A binder for this site on bacterial ribosome-binding factor A faces a mixed chemical problem. Nonpolar side chains, exposed backbone groups and charged helical residues lie close together, and covering the greasy parts means also taking water away from their polar neighbours.

Target sequence: MHGRRIDRIEEQLRIELSEVIEREIQDPRIGLVTVTRVKVSPDLRHARVFVTVLGGEDQRKKTIEGLRSAASYIRRCVSQRLQHLKRMPELTFGYDESVEKGIRIEELLDQIKSNDDS

Starting minibinder, 73 residues: DIERIFREHRAAYGESREALMAFLLRNAQNRDARRAYKRALMELIRRGLPVADDNVIDYMLVAFGEMYEESQQ

The predicted pose of the binder on its target:
């Protein structure tokens, strides 16, 4: 029961974070980026946001720095899109190393299937 | 403008992989380029294909074309 609720919140956050980063953020440090996974703490106070970035290590590093610098702004934008949440978790950003290595293909397919079913 | 991005990406595609990558990185702030990247990545994952930069770039061309056709509605 709790696991299913957290999974739904994680998916909602992934979708809205992807939209905000795509549409609202104009930081030149942020390259071509997409959100692959969101992990929310059990108390719903913190969300770890995993991303992939086109290009090499330099683009990766700049993008993470830009996302971290904009974290409060991104949180505010997502909060406005998910007003039914009583409290918006604090965001931290990290690179999704498992996607580059191909280790987590099945987890990512589950995320895609959830979006399509929505 | 999706038409401009699609046309310019297609032109760069015929030059070199480095030129094409440079084009995409120059347009990283463009909403259409960001949307195409998301579409390309998700399509590669759906097909079980490697998410290497070269594959992503190829699928971004497809995504740009689809987005351009959608914009003609």
């Amino acid at each position: 029961m709790h696991g299913r609720r957290i999974d739904r919140i994680e998916e909602q956050l992934r979708i809205e974070l992807s939209e905000v980063i795509e549409r609202e953020i104009q930081d030149p440090r942020i390259g071509l980026v997409t959100v692959t996974r969101v992990k929310v703490s059990p108390d719903l106070r913190h969300a770890r946001v995993f991303v992939t970035v086109l290009g090499g290590e330099d683009q990766r590093k700049k993008t993470i720095e830009g996302l971290r610098s904009a974290a409060s702004y991104i949180r505010r934008c997502v909060s406005q899109r998910l007003q039914h949440l009583k409290r918006m978790p604090e965001l931290t950003f990290g690179y999704d190393e498992s996607v580059e290595k191909g280790i987590r293909i099945e987890e990512l397919l589950d995320q895609i299937k959830s979006n399509d079913d929505s | 403008d999706i038409e401009r991005i699609f046309r310019e990406h297609r032109a760069a595609y015929g030059e070199s992989r480095e030129a094409l990558m440079a084009f995409l990185l120059r347009n990283a702030q463009n909403r259409d380029a960001r949307r195409a990247y998301k579409r390309a990545l998700m399509e590669l994952i759906r097909r079980g294909l490697p998410v290497a930069d070269d594959n992503v770039i190829d699928y971004m061309l497809v995504a740009f074309g689809e987005m351009y056709e959608e914009s003609q509605q």

Every structure here is computed, and every binding outcome is judged from those models rather than measured.

## Round 1: p.Ala28Met

Given p.Ala28Met, the model expects diminished binding. The binder's loop residue Ala28 rests against target Gly31, whereas the methionine variant cannot be placed reliably. A long side chain may be hard to fit so near the target backbone.

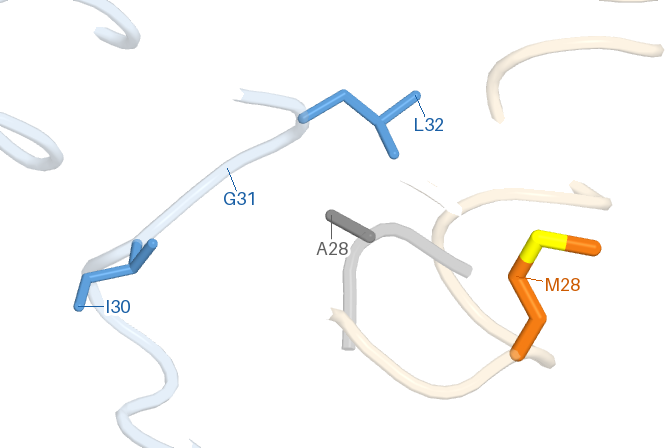
Binder p.Ala28Met, old side chain gray and new orange, with target Ile30, Gly31 and Leu32 in blue. Here and below, any dashes link polar atoms that lie close in one sampled model; the text follows the consensus of the predictions, so the two can differ.

## Round 2: p.Met21Asp

The computed verdict on p.Met21Asp is reduced binding. Met21, in binder helix 2, leans on target Leu54; with aspartate, no dependable complex emerges. A carboxylate is probably a poor partner for leucine.

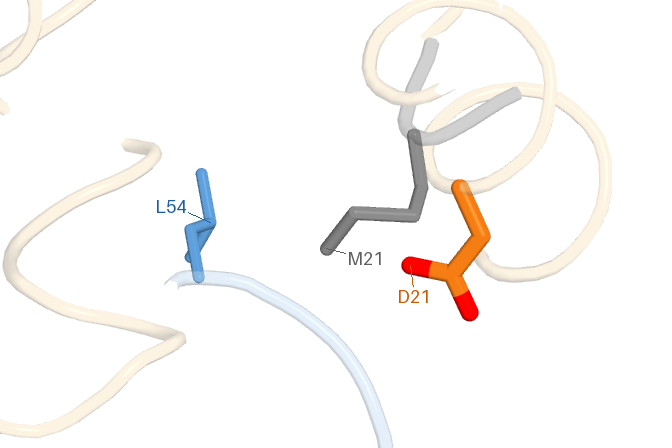
Binder p.Met21Asp beside target Leu54.

## Round 3: p.Gln29Glu

The p.Gln29Glu variant loses predicted affinity. The binder's loop residue Gln29 hydrogen-bonds to the backbone of target Asp27 and Ile30. The variant's placement is uncertain, plausibly because glutamate keeps the shape but lacks the amide's hydrogen-bond donor.

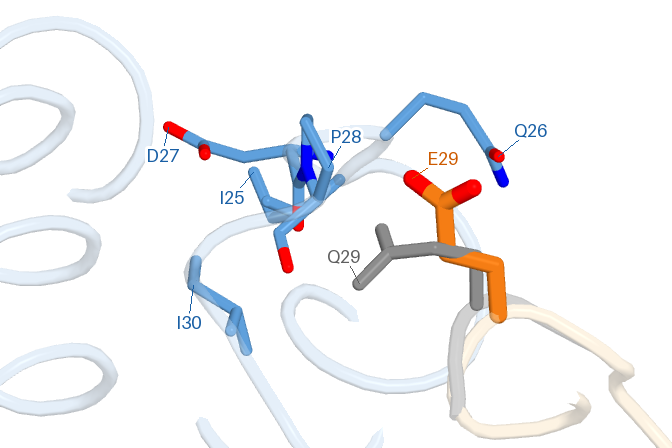
Binder p.Gln29Glu near target Asp27, Pro28 and Ile30.

## Round 4: p.Tyr37His

Modelled affinity following p.Tyr37His turns out higher. Tyr37, in binder helix 3, covers target Leu32 to Thr34 and Thr52 to Leu54, hydrogen-bonding to Thr52 and the Leu54 backbone. Histidine keeps Leu32 and Val33 and hydrogen-bonds to Thr34. Although it touches less, the smaller polar ring may sit more comfortably against these strands. This variant becomes the working design.

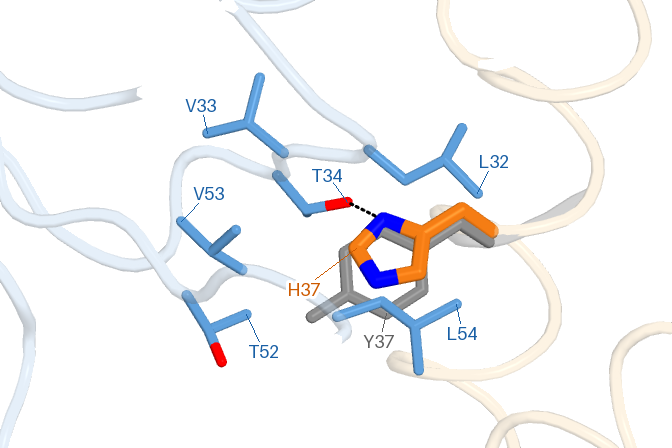
Binder p.Tyr37His among target Leu32, Val33, Thr34, Thr52 and Leu54.

## Round 5: p.Val51Ala

Relative to the working design, p.Val51Ala makes the predicted interaction much weaker. Val51, in a binder loop, nestles against target Val99, and the alanine variant finds no convincing placement. A lone methyl group may be too short to maintain that contact.

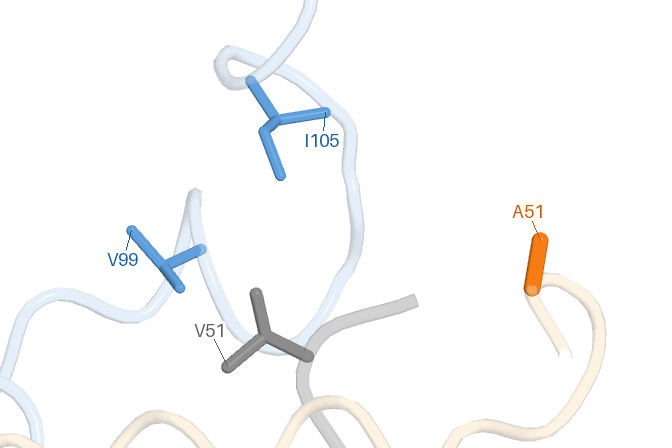
Binder p.Val51Ala with target Val99 and Ile105.

## Round 6: p.Arg34Phe

The expected effect of p.Arg34Phe on binding is a large reduction. From binder helix 3, Arg34 hydrogen-bonds to the backbone of target Ile21, Glu22 and Ile25. Phenylalanine cannot donate such bonds, which likely explains why its complex is poorly defined.

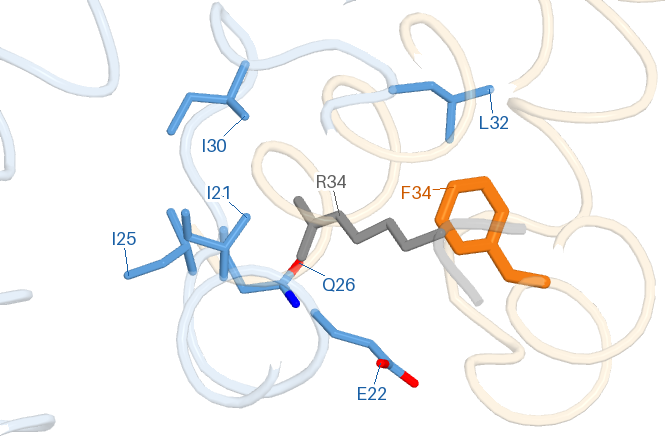
Binder p.Arg34Phe near target Ile21, Glu22 and Ile25.

## Round 7: p.Val51Leu

Given p.Val51Leu, the model expects greatly diminished binding. Leucine is nonpolar too, yet no trustworthy arrangement replaces the fit of binder Val51 against target Val99. With alanine also faring badly, this spot seems to select for size and shape.

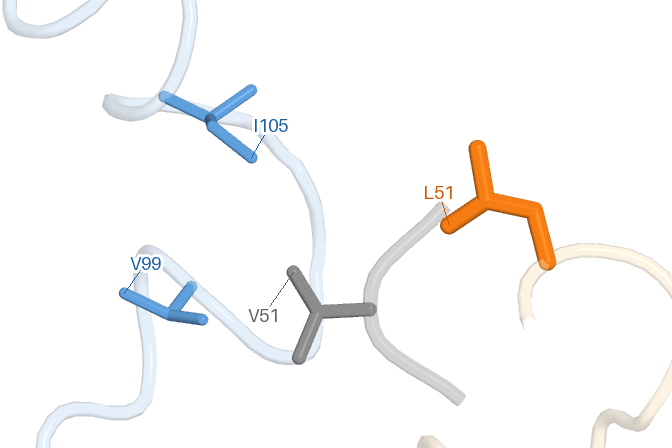
Binder p.Val51Leu with target Val99 and Ile105.

## Round 8: p.Arg31Asp

The computed verdict on p.Arg31Asp is sharply reduced binding. Arg31, in binder helix 3, lies near the similarly charged target Arg23, so an acid might look attractive. Yet the aspartate variant has no reliable placement, and the contacts do not explain why.

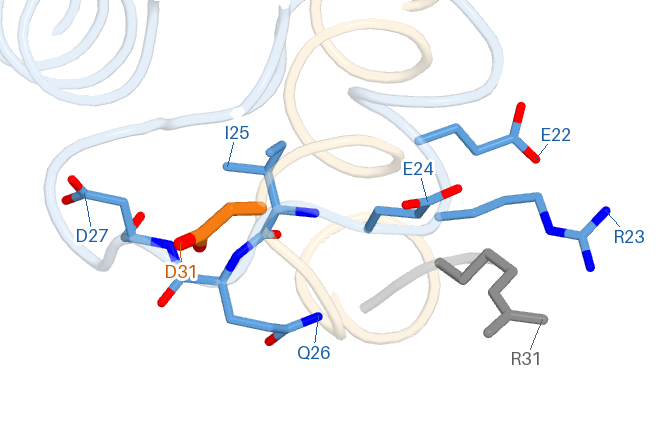
Binder p.Arg31Asp near target Glu22, Arg23 and Glu24.

## Round 9: p.Ile45Gly

The p.Ile45Gly variant loses a great deal of predicted affinity. Neither residue touches the target consistently here, so the cause may be indirect: flexible glycine could destabilize binder helix 3.

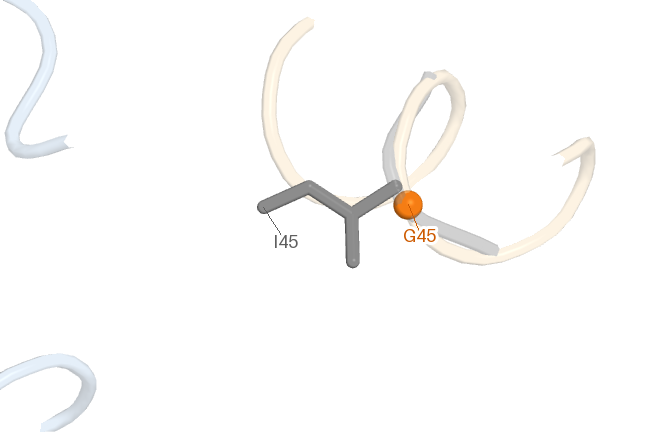
The binder around p.Ile45Gly.

## Round 10: p.His37Arg/p.Asp53Gln/p.Met60Trp

Modelled affinity following p.His37Arg/p.Asp53Gln/p.Met60Trp turns out far lower. Beforehand, binder His37 hydrogen-bonds to target Thr34. In binder helix 4, Asp53 bonds to the target's Gly55 backbone and Met60 grazes its Leu32 and Leu54. The variant cannot be positioned with confidence. All three side chains grow, so crowding is plausible, but no single mutation can be blamed.

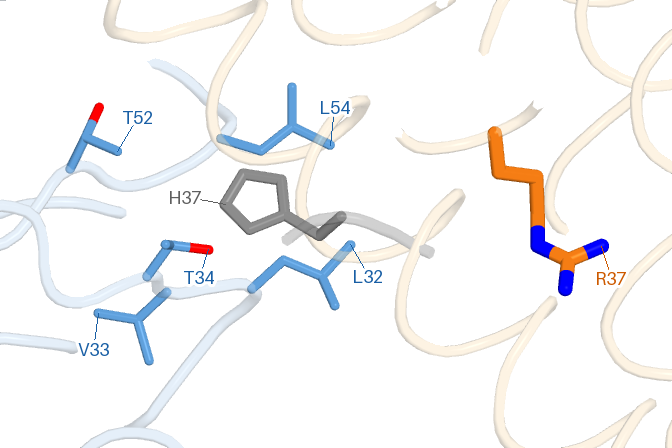
Binder p.His37Arg among target Leu32, Val33 and Thr34.

## Round 11: p.Leu25Val/p.Ala28Met/p.Arg34Leu

Relative to the working design, p.Leu25Val/p.Ala28Met/p.Arg34Leu makes the predicted interaction much weaker. Binder Leu25, in helix 2, normally meets target Gln59, and binder Ala28 meets target Gly31 and Leu32; the variant's contacts are unresolved. Met28 is already unfavorable alone, and Leu34 cannot supply arginine's bonds to the target backbone, so both may contribute.

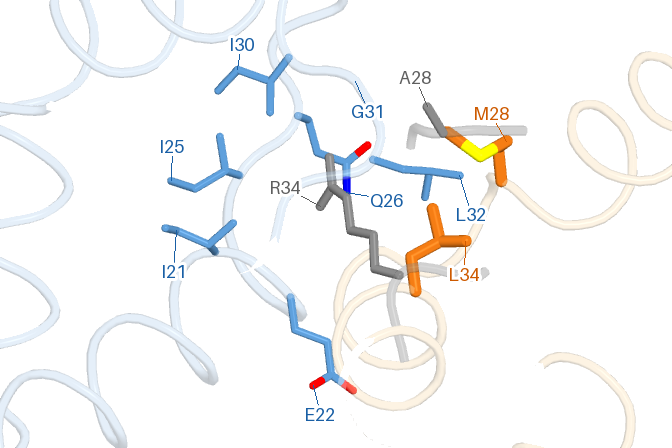
Binder p.Ala28Met/p.Arg34Leu near target Ile21, Glu22, Gly31 and Leu32.

## Round 12: p.Leu25Glu/p.Gln29Arg/p.Arg31Pro

The expected effect of p.Leu25Glu/p.Gln29Arg/p.Arg31Pro on binding is a large reduction. No credible complex is modelled once the binder residues facing target Gln59, Asp27, Ile30 and Arg23 are replaced. Lost packing, disrupted hydrogen bonds or proline distorting helix 3 could each matter.

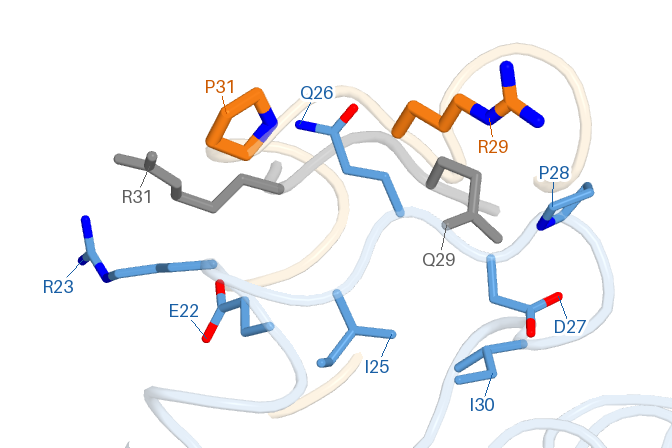
Binder p.Gln29Arg/p.Arg31Pro near target Arg23, Asp27 and Ile30.

## Round 13: p.Lys38Arg/p.Leu41Val/p.Ala52Thr

Given p.Lys38Arg/p.Leu41Val/p.Ala52Thr, the model expects greatly improved binding. In binder helix 3, Arg38 keeps lysine's salt bridges to target Glu19 and Glu22, adding contact with Ser18 and Thr34 and a backbone hydrogen bond with the latter. Binder Val41 meets target Thr34 and Thr52, where leucine meets only Thr52. The binder's own Thr52, in a loop, brushes target Glu100, while alanine has no lasting contact.

Elsewhere, binder Ile45 now reaches target Thr36 and Val99, and binder Val51 reaches target Thr52. The broad guanidinium group and shorter valine may let the helix settle closer, though their contributions cannot be separated. All three mutations join the working design.

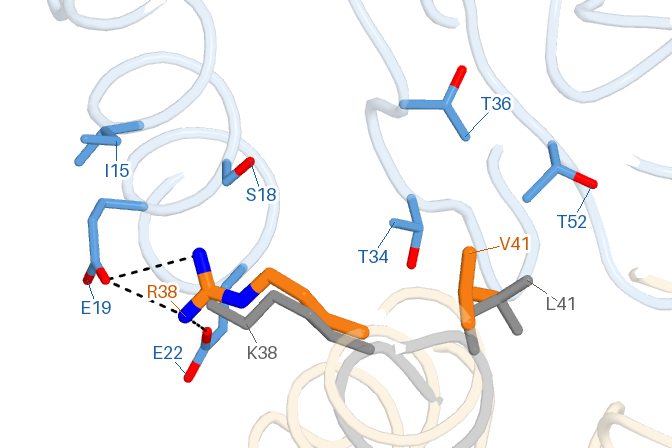
Binder p.Lys38Arg/p.Leu41Val with target Ser18, Glu19, Glu22, Thr34 and Thr52.

## Round 14: p.Arg38Leu/p.Val41His/p.Asp53Phe

The computed verdict on p.Arg38Leu/p.Val41His/p.Asp53Phe is sharply reduced binding. Binder Leu38 touches target Ser18 and Glu22 but forms no salt bridges, and binder Phe53 stays on target Leu54 without bonding to Gly55. The binder shifts, losing contacts with target Gln59, Gly31 and Asp27. New interactions, including hydrogen bonds from binder His41 to target Ser18 and the Val35 backbone, apparently fail to compensate.

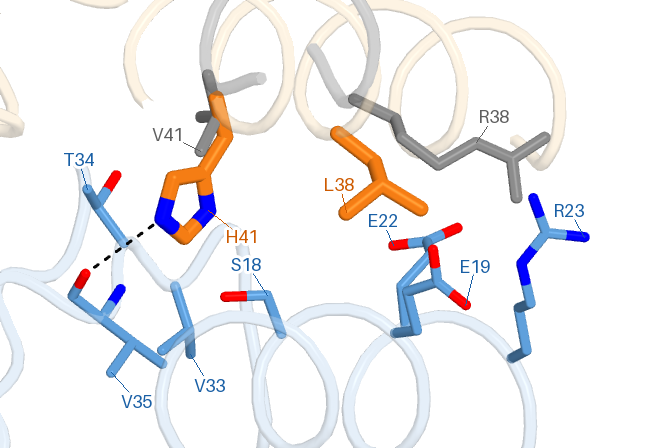
Binder p.Arg38Leu/p.Val41His with target Ser18, Glu22, Thr34 and Val35.

## Round 15: p.Met21Leu

The p.Met21Leu variant roughly keeps its predicted affinity. Binder Met21 touches target Leu54 and Gly55; leucine retains Leu54, which binder Leu25 now also reaches. Unlike aspartate, leucine preserves nonpolar cover, which seems sufficient. The working design retains Met21.

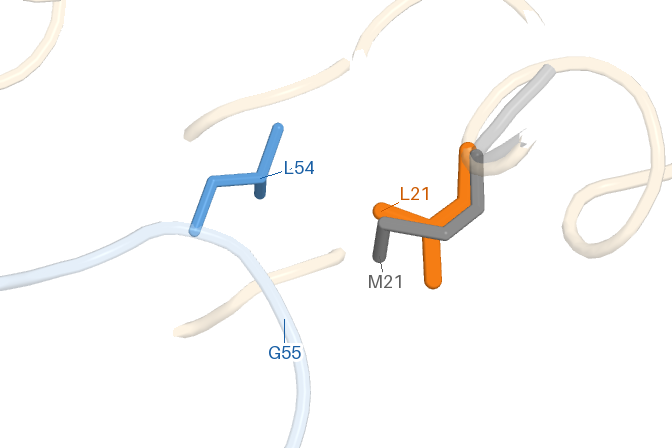
Binder p.Met21Leu beside target Leu54 and Gly55.

## Round 16: p.Leu49Ser

Modelled affinity following p.Leu49Ser is essentially unchanged. Either residue in this binder loop only skims target Val99 and Gly102, suggesting a tolerant edge position. Leu49 stays.

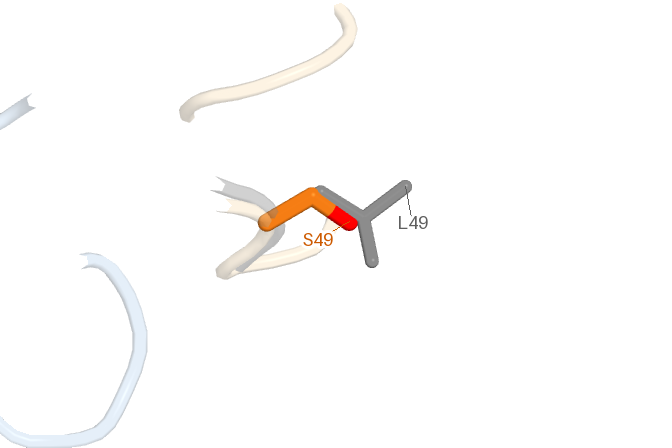
The binder around p.Leu49Ser.

## Round 17: p.Leu20Ala

Relative to the working design, p.Leu20Ala makes the predicted interaction stronger. Position 20, in binder helix 2, has no persistent target contact before or after, but binder Met60 now settles against target Leu32. The smaller residue may allow the binder's helices to repack. The mutation is kept.

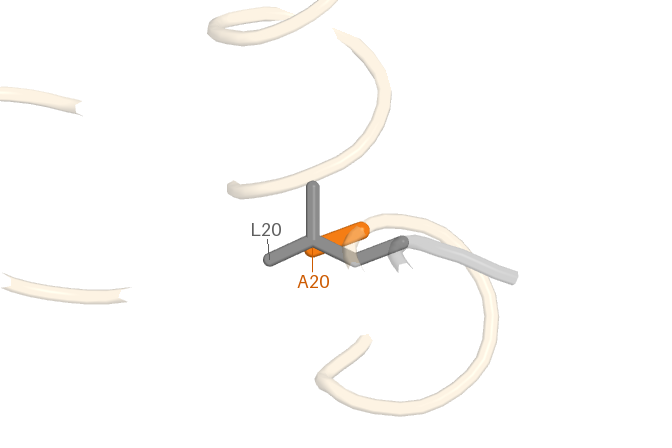
The binder around p.Leu20Ala.

## Round 18: p.Ala28Leu/p.Arg31Glu/p.Arg34Thr

The expected effect of p.Ala28Leu/p.Arg31Glu/p.Arg34Thr on binding is a reduction. Binder Leu28 still lies against target Gly31 and Leu32, and binder Ala33 gains contact with Leu32. However, binder Glu31 and Thr34 lose the arginines' hydrogen bonds to the target backbone at Ile21 to Arg23 and Ile25, and binder Gln29 releases target Asp27. Together these polar losses probably outweigh the added packing.

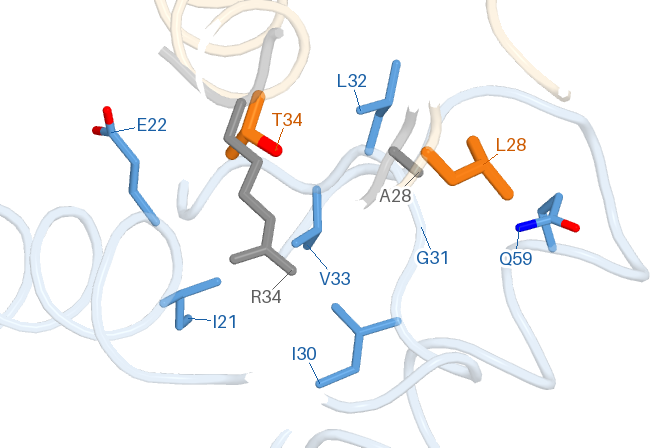
Binder p.Ala28Leu/p.Arg34Thr near target Ile21, Glu22, Gly31 and Leu32.

## What the predictions favor

The best design is that of round 17, carrying p.Leu20Ala/p.Tyr37His/p.Lys38Arg/p.Leu41Val/p.Ala52Thr. Its interface is confidently modelled, and its predicted binding is far better than the starting design's.

Final sequence: DIERIFREHRAAYGESREAAMAFLLRNAQNRDARRAHRRAVMELIRRGLPVTDDNVIDYMLVAFGEMYEESQQ

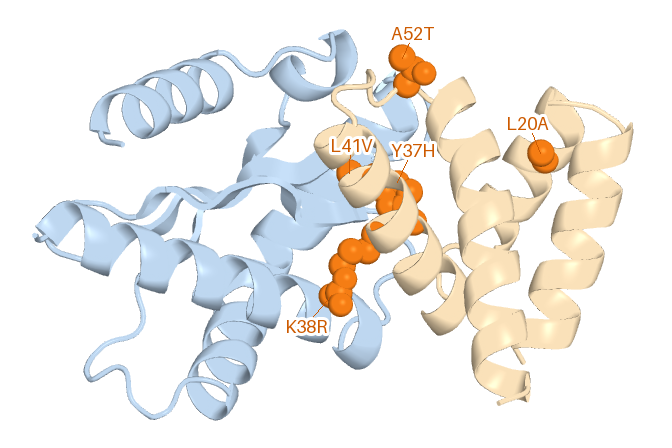
The final complex, with the target pale blue, the binder pale orange and side chains that differ from the start as orange spheres.

The predictions favor a binder whose helix 3 and preceding loop supply hydrogen-bond donors and positive charge. Gln29, Arg31 and Arg34 engage the target backbone, Arg38 pairs with target Glu19 and Glu22, and the compact His37 bonds to target Thr34. In helix 4, Asp53 adds a bond to the target's Gly55 backbone.

Around these, the models prefer nonpolar binder residues of suitable size: methionine or leucine at 21 against target Leu54, alanine at 28 against target Gly31, Val41 and Ile45 over the target's strand threonines, and valine at 51 against target Val99. They disfavor acids at binder positions 21, 29 and 31, replacing Arg34, glycine at 45, and either shrinking or enlarging Val51.